# Fitting a nanobody to a helix and loop on an aminotransferase

A histidine near the end of a helix sat at the centre of this site, with small hydrophobic residues on one side and a charged loop on the other. The target was an aminotransferase class I/classII large domain-containing protein from an Anaerolineae bacterium, and the binder was a 121-residue nanobody (VHH).

Target sequence: MEAATTALTADQTWLIDRNDTYRQRRDVVIAALHSLGLDARVPRGSLYVWSPIPAGRSSVEFANQMLEEAQVSLTPGTVFGPSGEGYVRISLTAPIQRIELAMQRLIAFLQTSEGKAI

Starting nanobody: QVQLVESGGGLVQAGGSLRLSCAASGYTFDDIIMGWFRQAPGKEREGVAAMLPSTGFALYADSVKGRFTISRDKGKNTVYLQMDSLKPEDTATYYCAALRLEDDDPGARHWGQGTQVTVSS

This is the structural model for those sequences.
Amino acid sequence: MEAATTALTADQTWLIDRNDTYRQRRDVVIAALHSLGLDARVPRGSLYVWSPIPAGRSSVEFANQMLEEAQVSLTPGTVFGPSGEGYVRISLTAPIQRIELAMQRLIAFLQTSEGKAI
Amino acid sequence: QVQLVESGGGLVQAGGSLRLSCAASGYTFDDIIMGWFRQAPGKEREGVAAMLPSTGFALYADSVKGRFTISRDKGKNTVYLQMDSLKPEDTATYYCAALRLEDDDPGARHWGQGTQVTVSS
């Protein structure tokens, strides 16, 4: 399988929003964040979900901890500038089964004492 | 107006079972996420289970995985939480919550009033 190299534009936003595959992936992510009490905005026409992180943590520290401890790769919001602090970005470009597994690992980690305390 | 009504709580011995129900009104059936949260005295509210009623995809807290099952009545806007092998640490007020997927507002989560579950040793 070859990766798509085409950058998405604003004109493609409505096509992504109507794509059942990306909506199903999005809905899995939003369900997981909802179960954690994290109030992520439901995106429209996006390949990404932006989520707040638990209070009192930096985005870089949280993203690194999730990779190391839960094998979940998240993009820290500060990659996109200082206003991104307090958030992480979750990609919807993986197959649904990988997203489901990643979300189960995220939930499992955030319910340990290490996931709750930083 | 969106309303959630929980039922099925009560007192049960450790090892026993309970089934909670959450009836939702005011929602379009296929556009919601339903979930259960619980809060014990002196503790933070925590997520227990969530599902996408449209696909049946379900998520569970590790502490309840294998013992609790979230499910849905296909003919109604009702979700259930079957709780088996109950332990005293499952004692809490259990809340149903719903999020409309068409809402952009992350604070638009709707909550029921809660139902008490007490597990005696």
């Amino acid at each position: 399988m070859e990766a798509a190299t085409t950058a998405l534009t604003a004109d493609q936003t409505w096509l992504i929003d109507r794509n059942d595959t990306y909506r199903q992936r999005r809905d899995v992510v939003i369900a997981a964040l909802h179960s954690l009490g994290l109030d992520a905005r439901v995106p429209r026409g996006s390949l990404y979900v932006w989520s707040p992180i638990p209070a009192g943590r930096s985005s870089v520290e949280f993203a690194n901890q999730m990779l190391e401890e839960a094998q979940v790769s998240l993009t820290p919001g500060t990659v996109f500038g200082p206003s991104g602090e307090g958030y992480v970005r979750i990609s919807l470009t993986a197959p649904i089964q990988r997203i489901e597994l990643a979300m189960q690992r995220l939930i499992a980690f955030l319910q340990t004492s290490e996931g709750k305390a930083i | 107006q969106v309303q959630l009504v929980e039922s099925g709580g009560g007192l049960v011995q450790a090892g026993g079972s309970l089934r909670l129900s959450c009836a939702a009104s005011g929602y379009t059936f296929d556009d919601i996420i339903m979930g259960w949260f619980r809060q014990a005295p002196g503790k933070e509210r925590e997520g227990v289970a969530a599902m996408l009623p449209s696909t049946g995809f379900a998520l569970y807290a590790d502490s309840v995985k294998g013992r609790f099952t979230i499910s849905r009545d296909k003919g109604k806007n009702t979700v259930y939480l079957q709780m088996d092998s109950l332990k005293p640490e499952d004692t809490a007020t259990y809340y149903c919550a719903a999020l409309r997927l068409e809402d952009d507002d992350p604070g638009a989560r709707h909550w029921g009033q809660g139902t008490q579950v007490t597990v005696s040793s």

All structures and binding effects here were computed, not measured. Numbering is sequential along each chain and follows no antibody scheme.

In the starting model, binder residues I33, F37, L99 and R109 surrounded that histidine, target H34. CDR2 lay across the target's helices, while CDR3 reached loop residues D39 and R44. Each round mutated the best design so far, called the parent.

## CDR2 and CDR3 around target D27

Round 1 combined P53G and E102Y, and the variant was predicted to bind the target far worse. P53 in CDR2 had made no steady contact, while E102 in CDR3 had formed a backbone hydrogen bond to target R44. The variant could not be placed reliably. Glycine may have loosened CDR2, or tyrosine may have fitted poorly near the arginine.

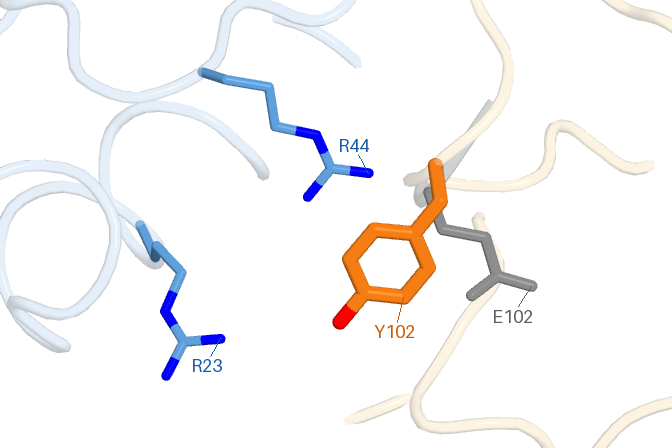
E102Y overlaid on the parent's pose near target R23 and R44, with the old side chain gray, the new one orange and target residues blue. These views use one predicted model apiece and draw its polar contacts as dashes; the text counts only contacts that most of the models share.

Bearing L52F and P106L in round 2, the binder was expected to bind far less strongly. L52 in CDR2 had rested on target D27, V28 and A31, and P106 in CDR3 on target D39. Both replacements were bulkier, so crowding was plausible, but no dependable complex emerged to show it.

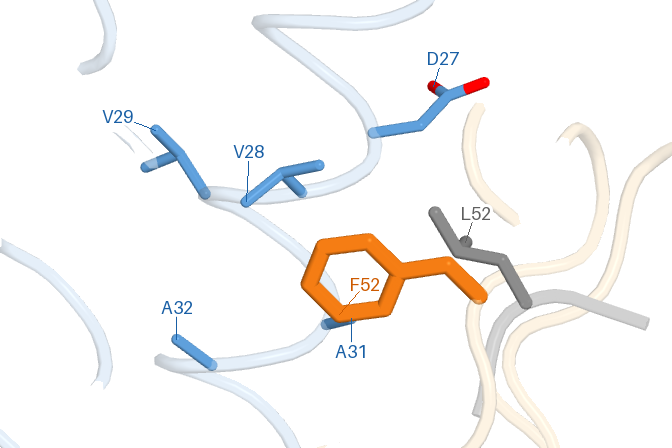
L52F overlaid on the parent's pose, beside target D27, V28 and A31.

Predicted binding deteriorated sharply after L52H and L101I in round 3. Both leucines had touched target D27, the second from CDR3. Histidine put a polar ring into a partly greasy contact, and isoleucine moved a branch closer to the backbone. With the binding geometry uncertain, neither could be singled out.

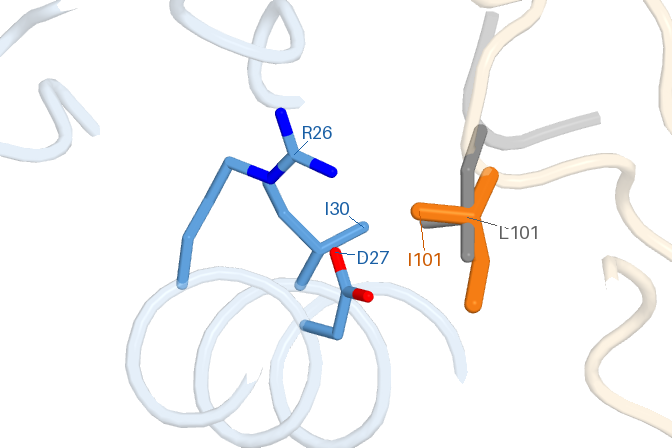
L101I beside target R26, D27 and I30.

In round 4, the model suggested that L59G with L101T severely hindered recognition of the target. L59 in CDR2 had bridged the helices, touching target A31, A32, Q104 and I107. Glycine removed that side chain, while threonine shortened the one against target D27. Lost hydrophobic packing was a reasonable guess, although the variant had no trustworthy placement.

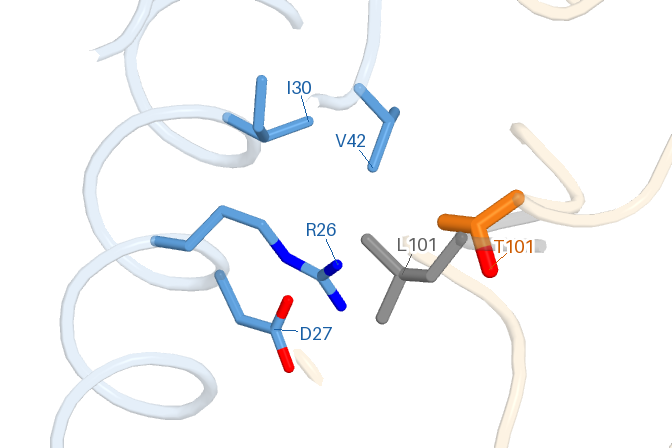
L101T overlaid on the parent's pose, near target R26, D27, I30 and V42.

The round 5 variant, L99K with L101R, was predicted to bind better and became the parent. In CDR3, K99 kept leucine's contact with target H34 and also reached I30. R101 still lay against target D27 and added a salt bridge to it, despite approaching the like charge of target R26. Binder E102 gained a salt bridge to that same arginine. Long basic side chains can supply both packing and charge, but this round could not divide the credit.

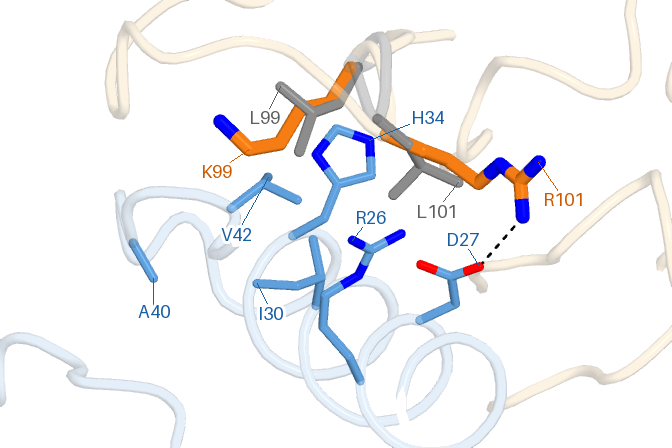
L99K and L101R among target R26, D27, I30 and H34.

With D103M in round 6, the binder was expected to bind less strongly. D103 in CDR3 had only grazed target V42, and methionine found no lasting partner. Binder E102 lost its backbone hydrogen bond to target R44, and binder P106 lost contact with target A40, suggesting that the aspartate helped shape the loop for its neighbours.

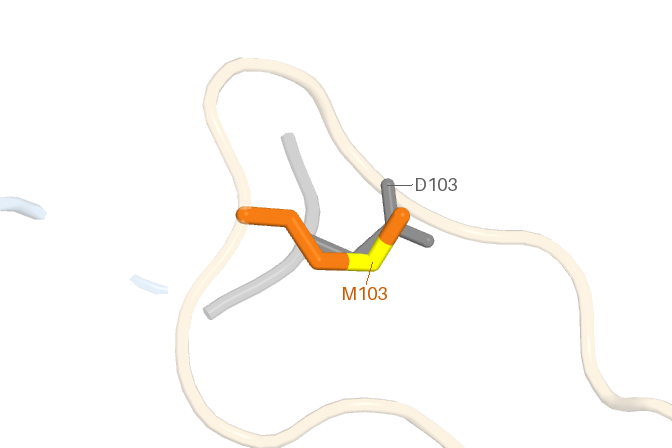
Close-up of D103M on the binder.

Modelled binding fell steeply after F57Y and R101S in round 7. F57 in CDR2 had covered target V28 and E100. Tyrosine added a hydroxyl that might have been costly to bury, while serine gave up the charge that paired with target D27. The model offered no convincing arrangement to distinguish these effects.

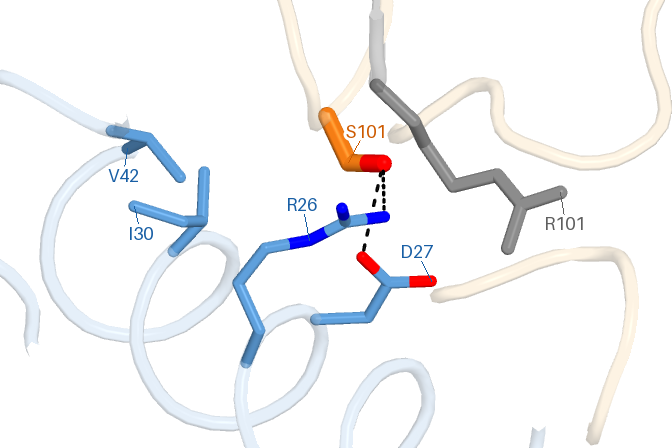
R101S near target R26, D27, I30 and V42.

## The helix face at target A31 and the adjoining loop

For round 8, the model suggested that A50M greatly enhanced recognition, and the mutation was carried forward. A50 in CDR2 had touched target S35, and methionine reached A31 as well. Framework G47 gained a backbone-to-backbone hydrogen bond with target S35. The longer, flexible side chain probably filled spare room against the helix. The gain came even though binder I33 lost contact with target H34 and binder R101 drew near another positive charge, target R23.

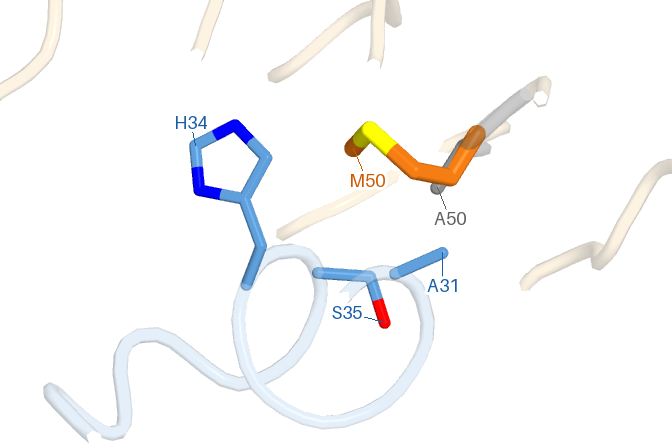
A50M beside target A31, H34 and S35.

The L59R and D104E variant of round 9 was predicted to bind far worse. Arginine put a charge where leucine had occupied the largely nonpolar patch between the helices. Glutamate kept the charge of CDR3's D104 but lengthened the side chain that had paired with target R44. Either could have disturbed the fit, and the complex was too uncertain to tell.

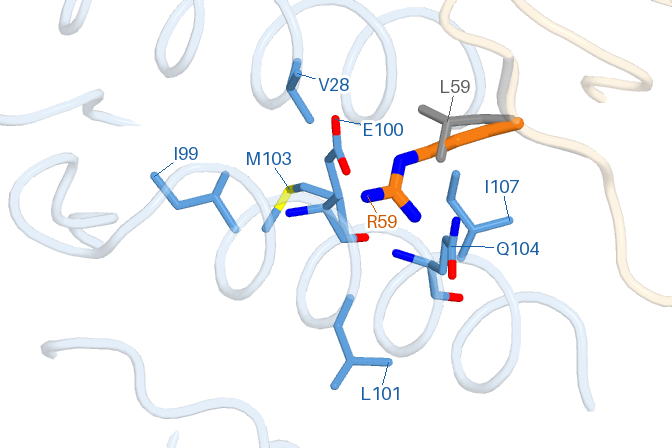
L59R overlaid on the parent's pose, near target V28, E100, Q104 and I107.

Carrying L59M and P106A in round 10, the binder was computed to bind much less strongly. M59 retained target A31, A32 and I107 but lost Q104, while A106 touched target D39, A40 and R41 just as proline had. These modest changes did not explain so large a drop, though added flexibility at both positions may have contributed.

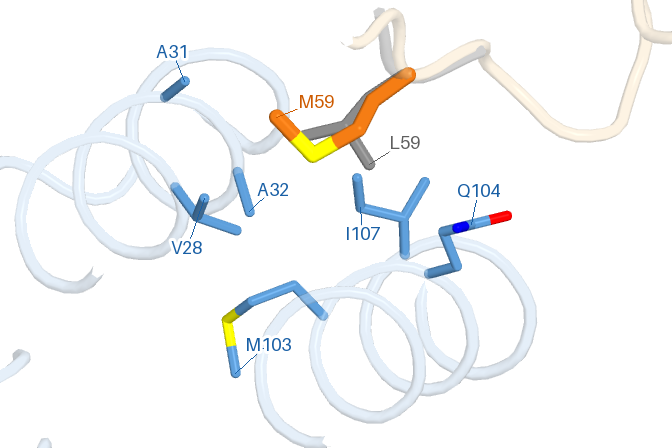
L59M among target A31, A32, Q104 and I107.

Predicted binding deteriorated badly after I33R and R101E in round 11. I33 in CDR1 had sat on target I30 and A31, an unpromising surface for a charge. Glutamate at 101 replaced the salt-bridge partner of target D27 with another acid. Both looked chemically unfavourable, but there was no reliable structure to inspect.

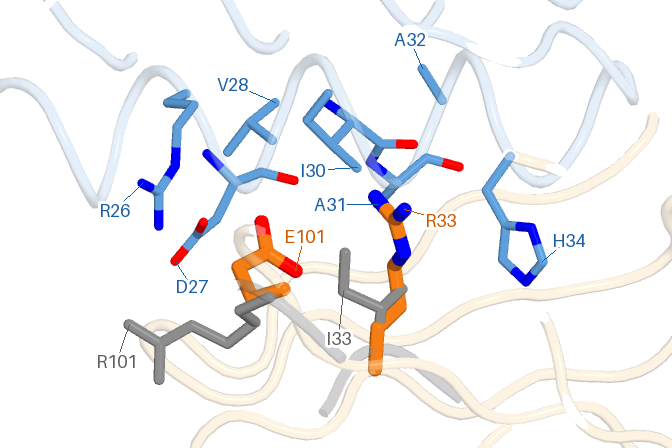
I33R and R101E overlaid on the parent's pose, near target R26, D27, I30 and A31.

In round 12, the model indicated that P106S hindered recognition. Proline had lain along target D39, A40 and R41, whereas serine made no consistent contact. Binder D104 also lost its salt bridge to target R44. The ring apparently provided both a packing surface and a restraint on CDR3.

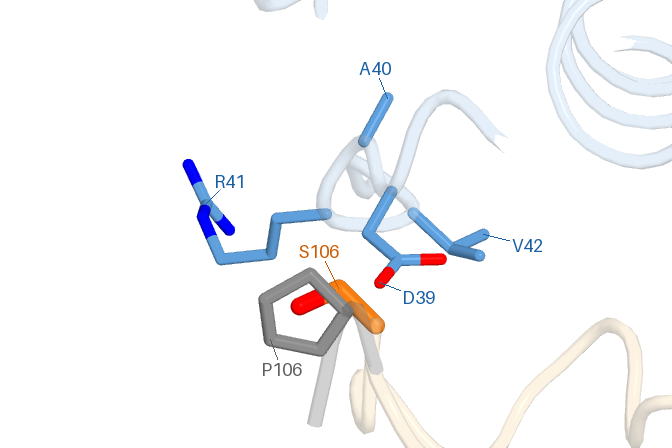
P106S beside target D39, A40, R41 and V42.

The round 13 variant, R100D with R101L, was predicted to bind better and became the parent. The restored leucine touched target D27, I30 and V42, and removed a positive charge from beside target R23 and R26. The D27 salt bridge went, as did binder E102's bridge to target R26 and binder K99's contact with target I30. Binder position 100 made no steady contact before or after. A less positive CDR3 may have suited this arginine-rich area, but neither mutation was tested alone.

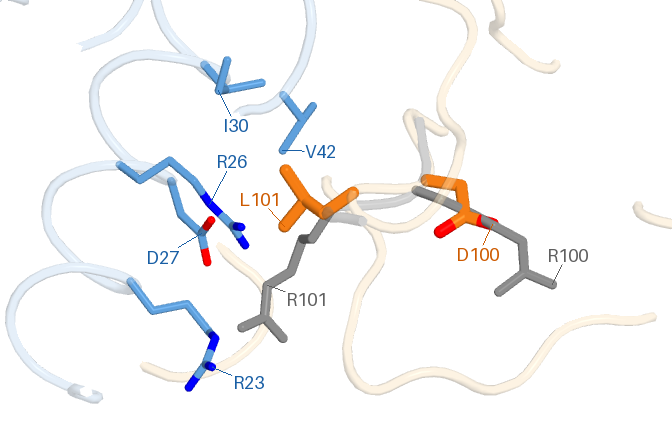
R100D and R101L with target R23, R26, D27, I30 and V42.

Bearing the reversion M50A in round 14, the binder was expected to bind less strongly. Methionine had been resting on target S35, while alanine only brushed A31 and S35. Binder L52 picked up target A31, but binder G47 lost its backbone hydrogen bond to S35. That bond had now come and gone with methionine, suggesting that M50 helped seat the framework against the helix.

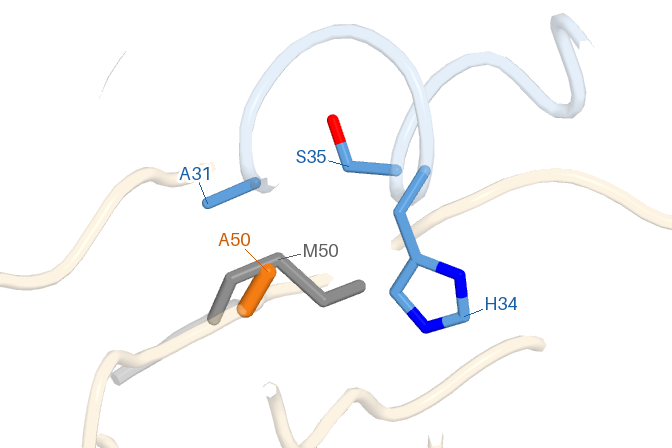
M50A beside target A31, H34 and S35.

## Around target H34 and across the helices

Computed binding worsened greatly after L59I and R109L in round 15. I59 kept leucine's contacts with target A31, A32 and I107. R109 in CDR3 had packed against and hydrogen-bonded to target H34 while forming a salt bridge with D39, but leucine merely skimmed H34. The binder also lost the G47 bond to target S35, F37's contact with target H34 and P106's with target D39. This pointed toward the missing arginine without clearing isoleucine.

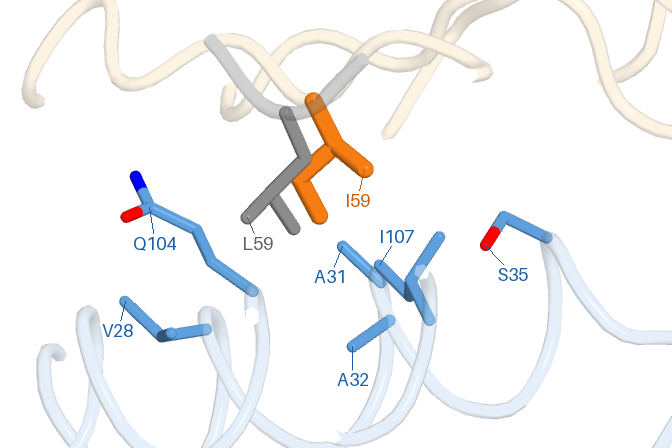
L59I among target A31, A32, S35 and I107.

For round 16, the model suggested that L101P with R109K strongly hindered recognition. Proline kept target D27 but lost I30 and V42, and lysine held none of arginine's contacts. The binder shifted: its F37 left target H34 and S35, and its I33 left target I30. New contacts, including a hydrogen bond from binder K99 to target H34, did not compensate. Lysine lacks arginine's flat hydrogen-bonding head, though proline could equally have bent CDR3 out of position.

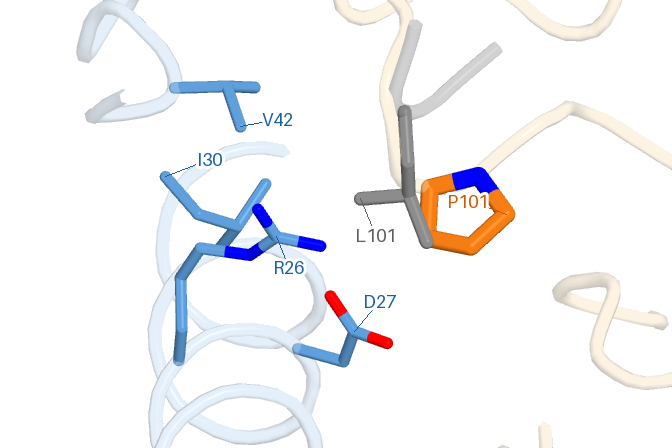
L101P near target R26, D27, I30 and V42.

The L52F and L59K variant of round 17 was predicted to bind far worse. L52 had been touching target D27 and V28, and L59 target A31, A32 and I107. No clear binding mode remained. A large ring and a new charge may each have been awkward on that helical surface.

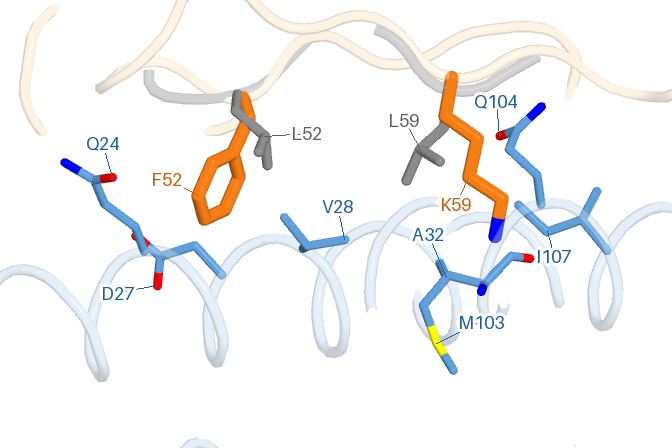
L52F and L59K overlaid on the parent's pose, near target D27, V28, A32 and I107.

With K99L in round 18, the binder was expected to bind less strongly. Both side chains lay against target H34, so the contacts did not explain the difference. The reversion did isolate a preference for lysine in this parent, which round 5 had left open.

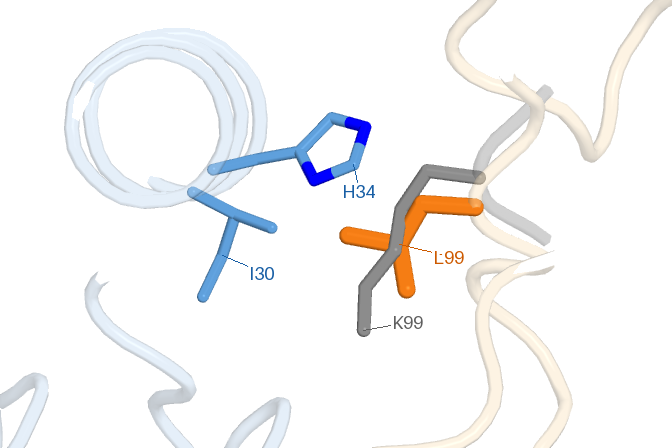
K99L beside target I30 and H34.

Predicted binding deteriorated sharply after F57I and E102Y in round 19. Isoleucine kept target E100 but no longer reached V28. Glutamate's salt bridge and backbone hydrogen bond to target R44 gave way to tyrosine packing and hydrogen bonding with target R23, while binder L52 gained target A31. The new contacts seemed a poor trade, but either mutation could have driven the loss.

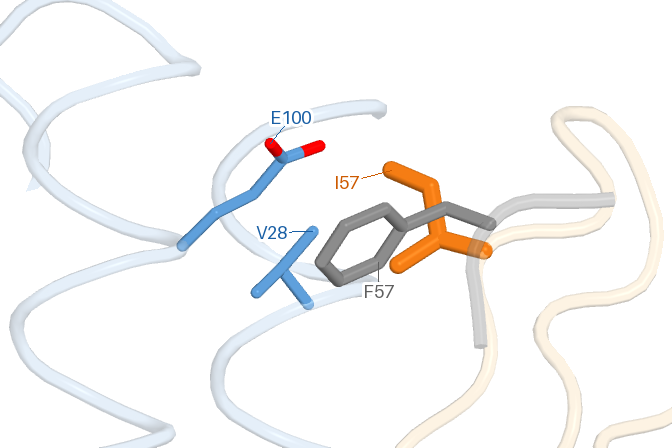
F57I beside target V28 and E100.

## The interface as a whole

The best design came from round 13 and was predicted to bind far better than the start, with a confidently modelled interface. It carried A50M, L99K and R100D, with position 101 back at leucine.

Final nanobody: QVQLVESGGGLVQAGGSLRLSCAASGYTFDDIIMGWFRQAPGKEREGVAMMLPSTGFALYADSVKGRFTISRDKGKNTVYLQMDSLKPEDTATYYCAAKDLEDDDPGARHWGQGTQVTVSS

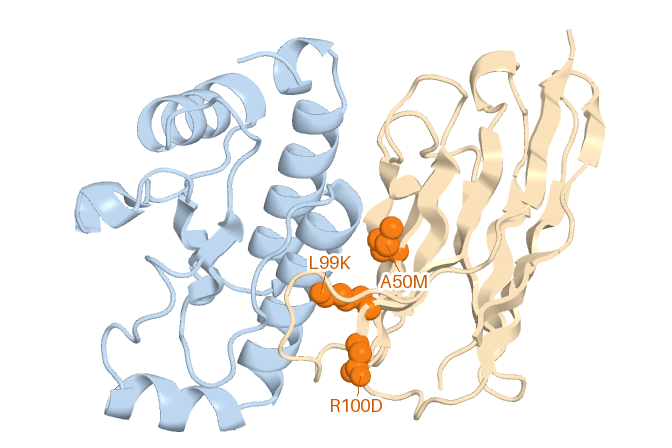
The whole final complex, with the target pale blue, the binder pale orange and side chains that differ from the start as orange spheres.

On the helices, the predictions favoured hydrophobic binder residues: I33 on target I30 and A31, L52 and F57 around target V28, and L59 on target A31, A32 and I107. Methionine at 50, against target S35, had the clearest support, having been tested alone in both directions.

Around target H34, they favoured lysine over leucine at binder position 99, alongside F37 and an R109 that also paired with target D39. Along the loop, they favoured keeping binder P106 and D103, with the acidic E102 and D104 facing target R44. Binder position 101 accommodated leucine or arginine, with leucine preferred when accompanied by D100.

The predictions argued against shrinking M50 to alanine, putting serine at 106, or treating D103 as free to change because it hardly touched the target. Charges at binder positions 33 and 59, rings at 52, tyrosine at 102 and replacements of F57, L59 or R109 also looked worth avoiding, although each was tried only alongside another mutation.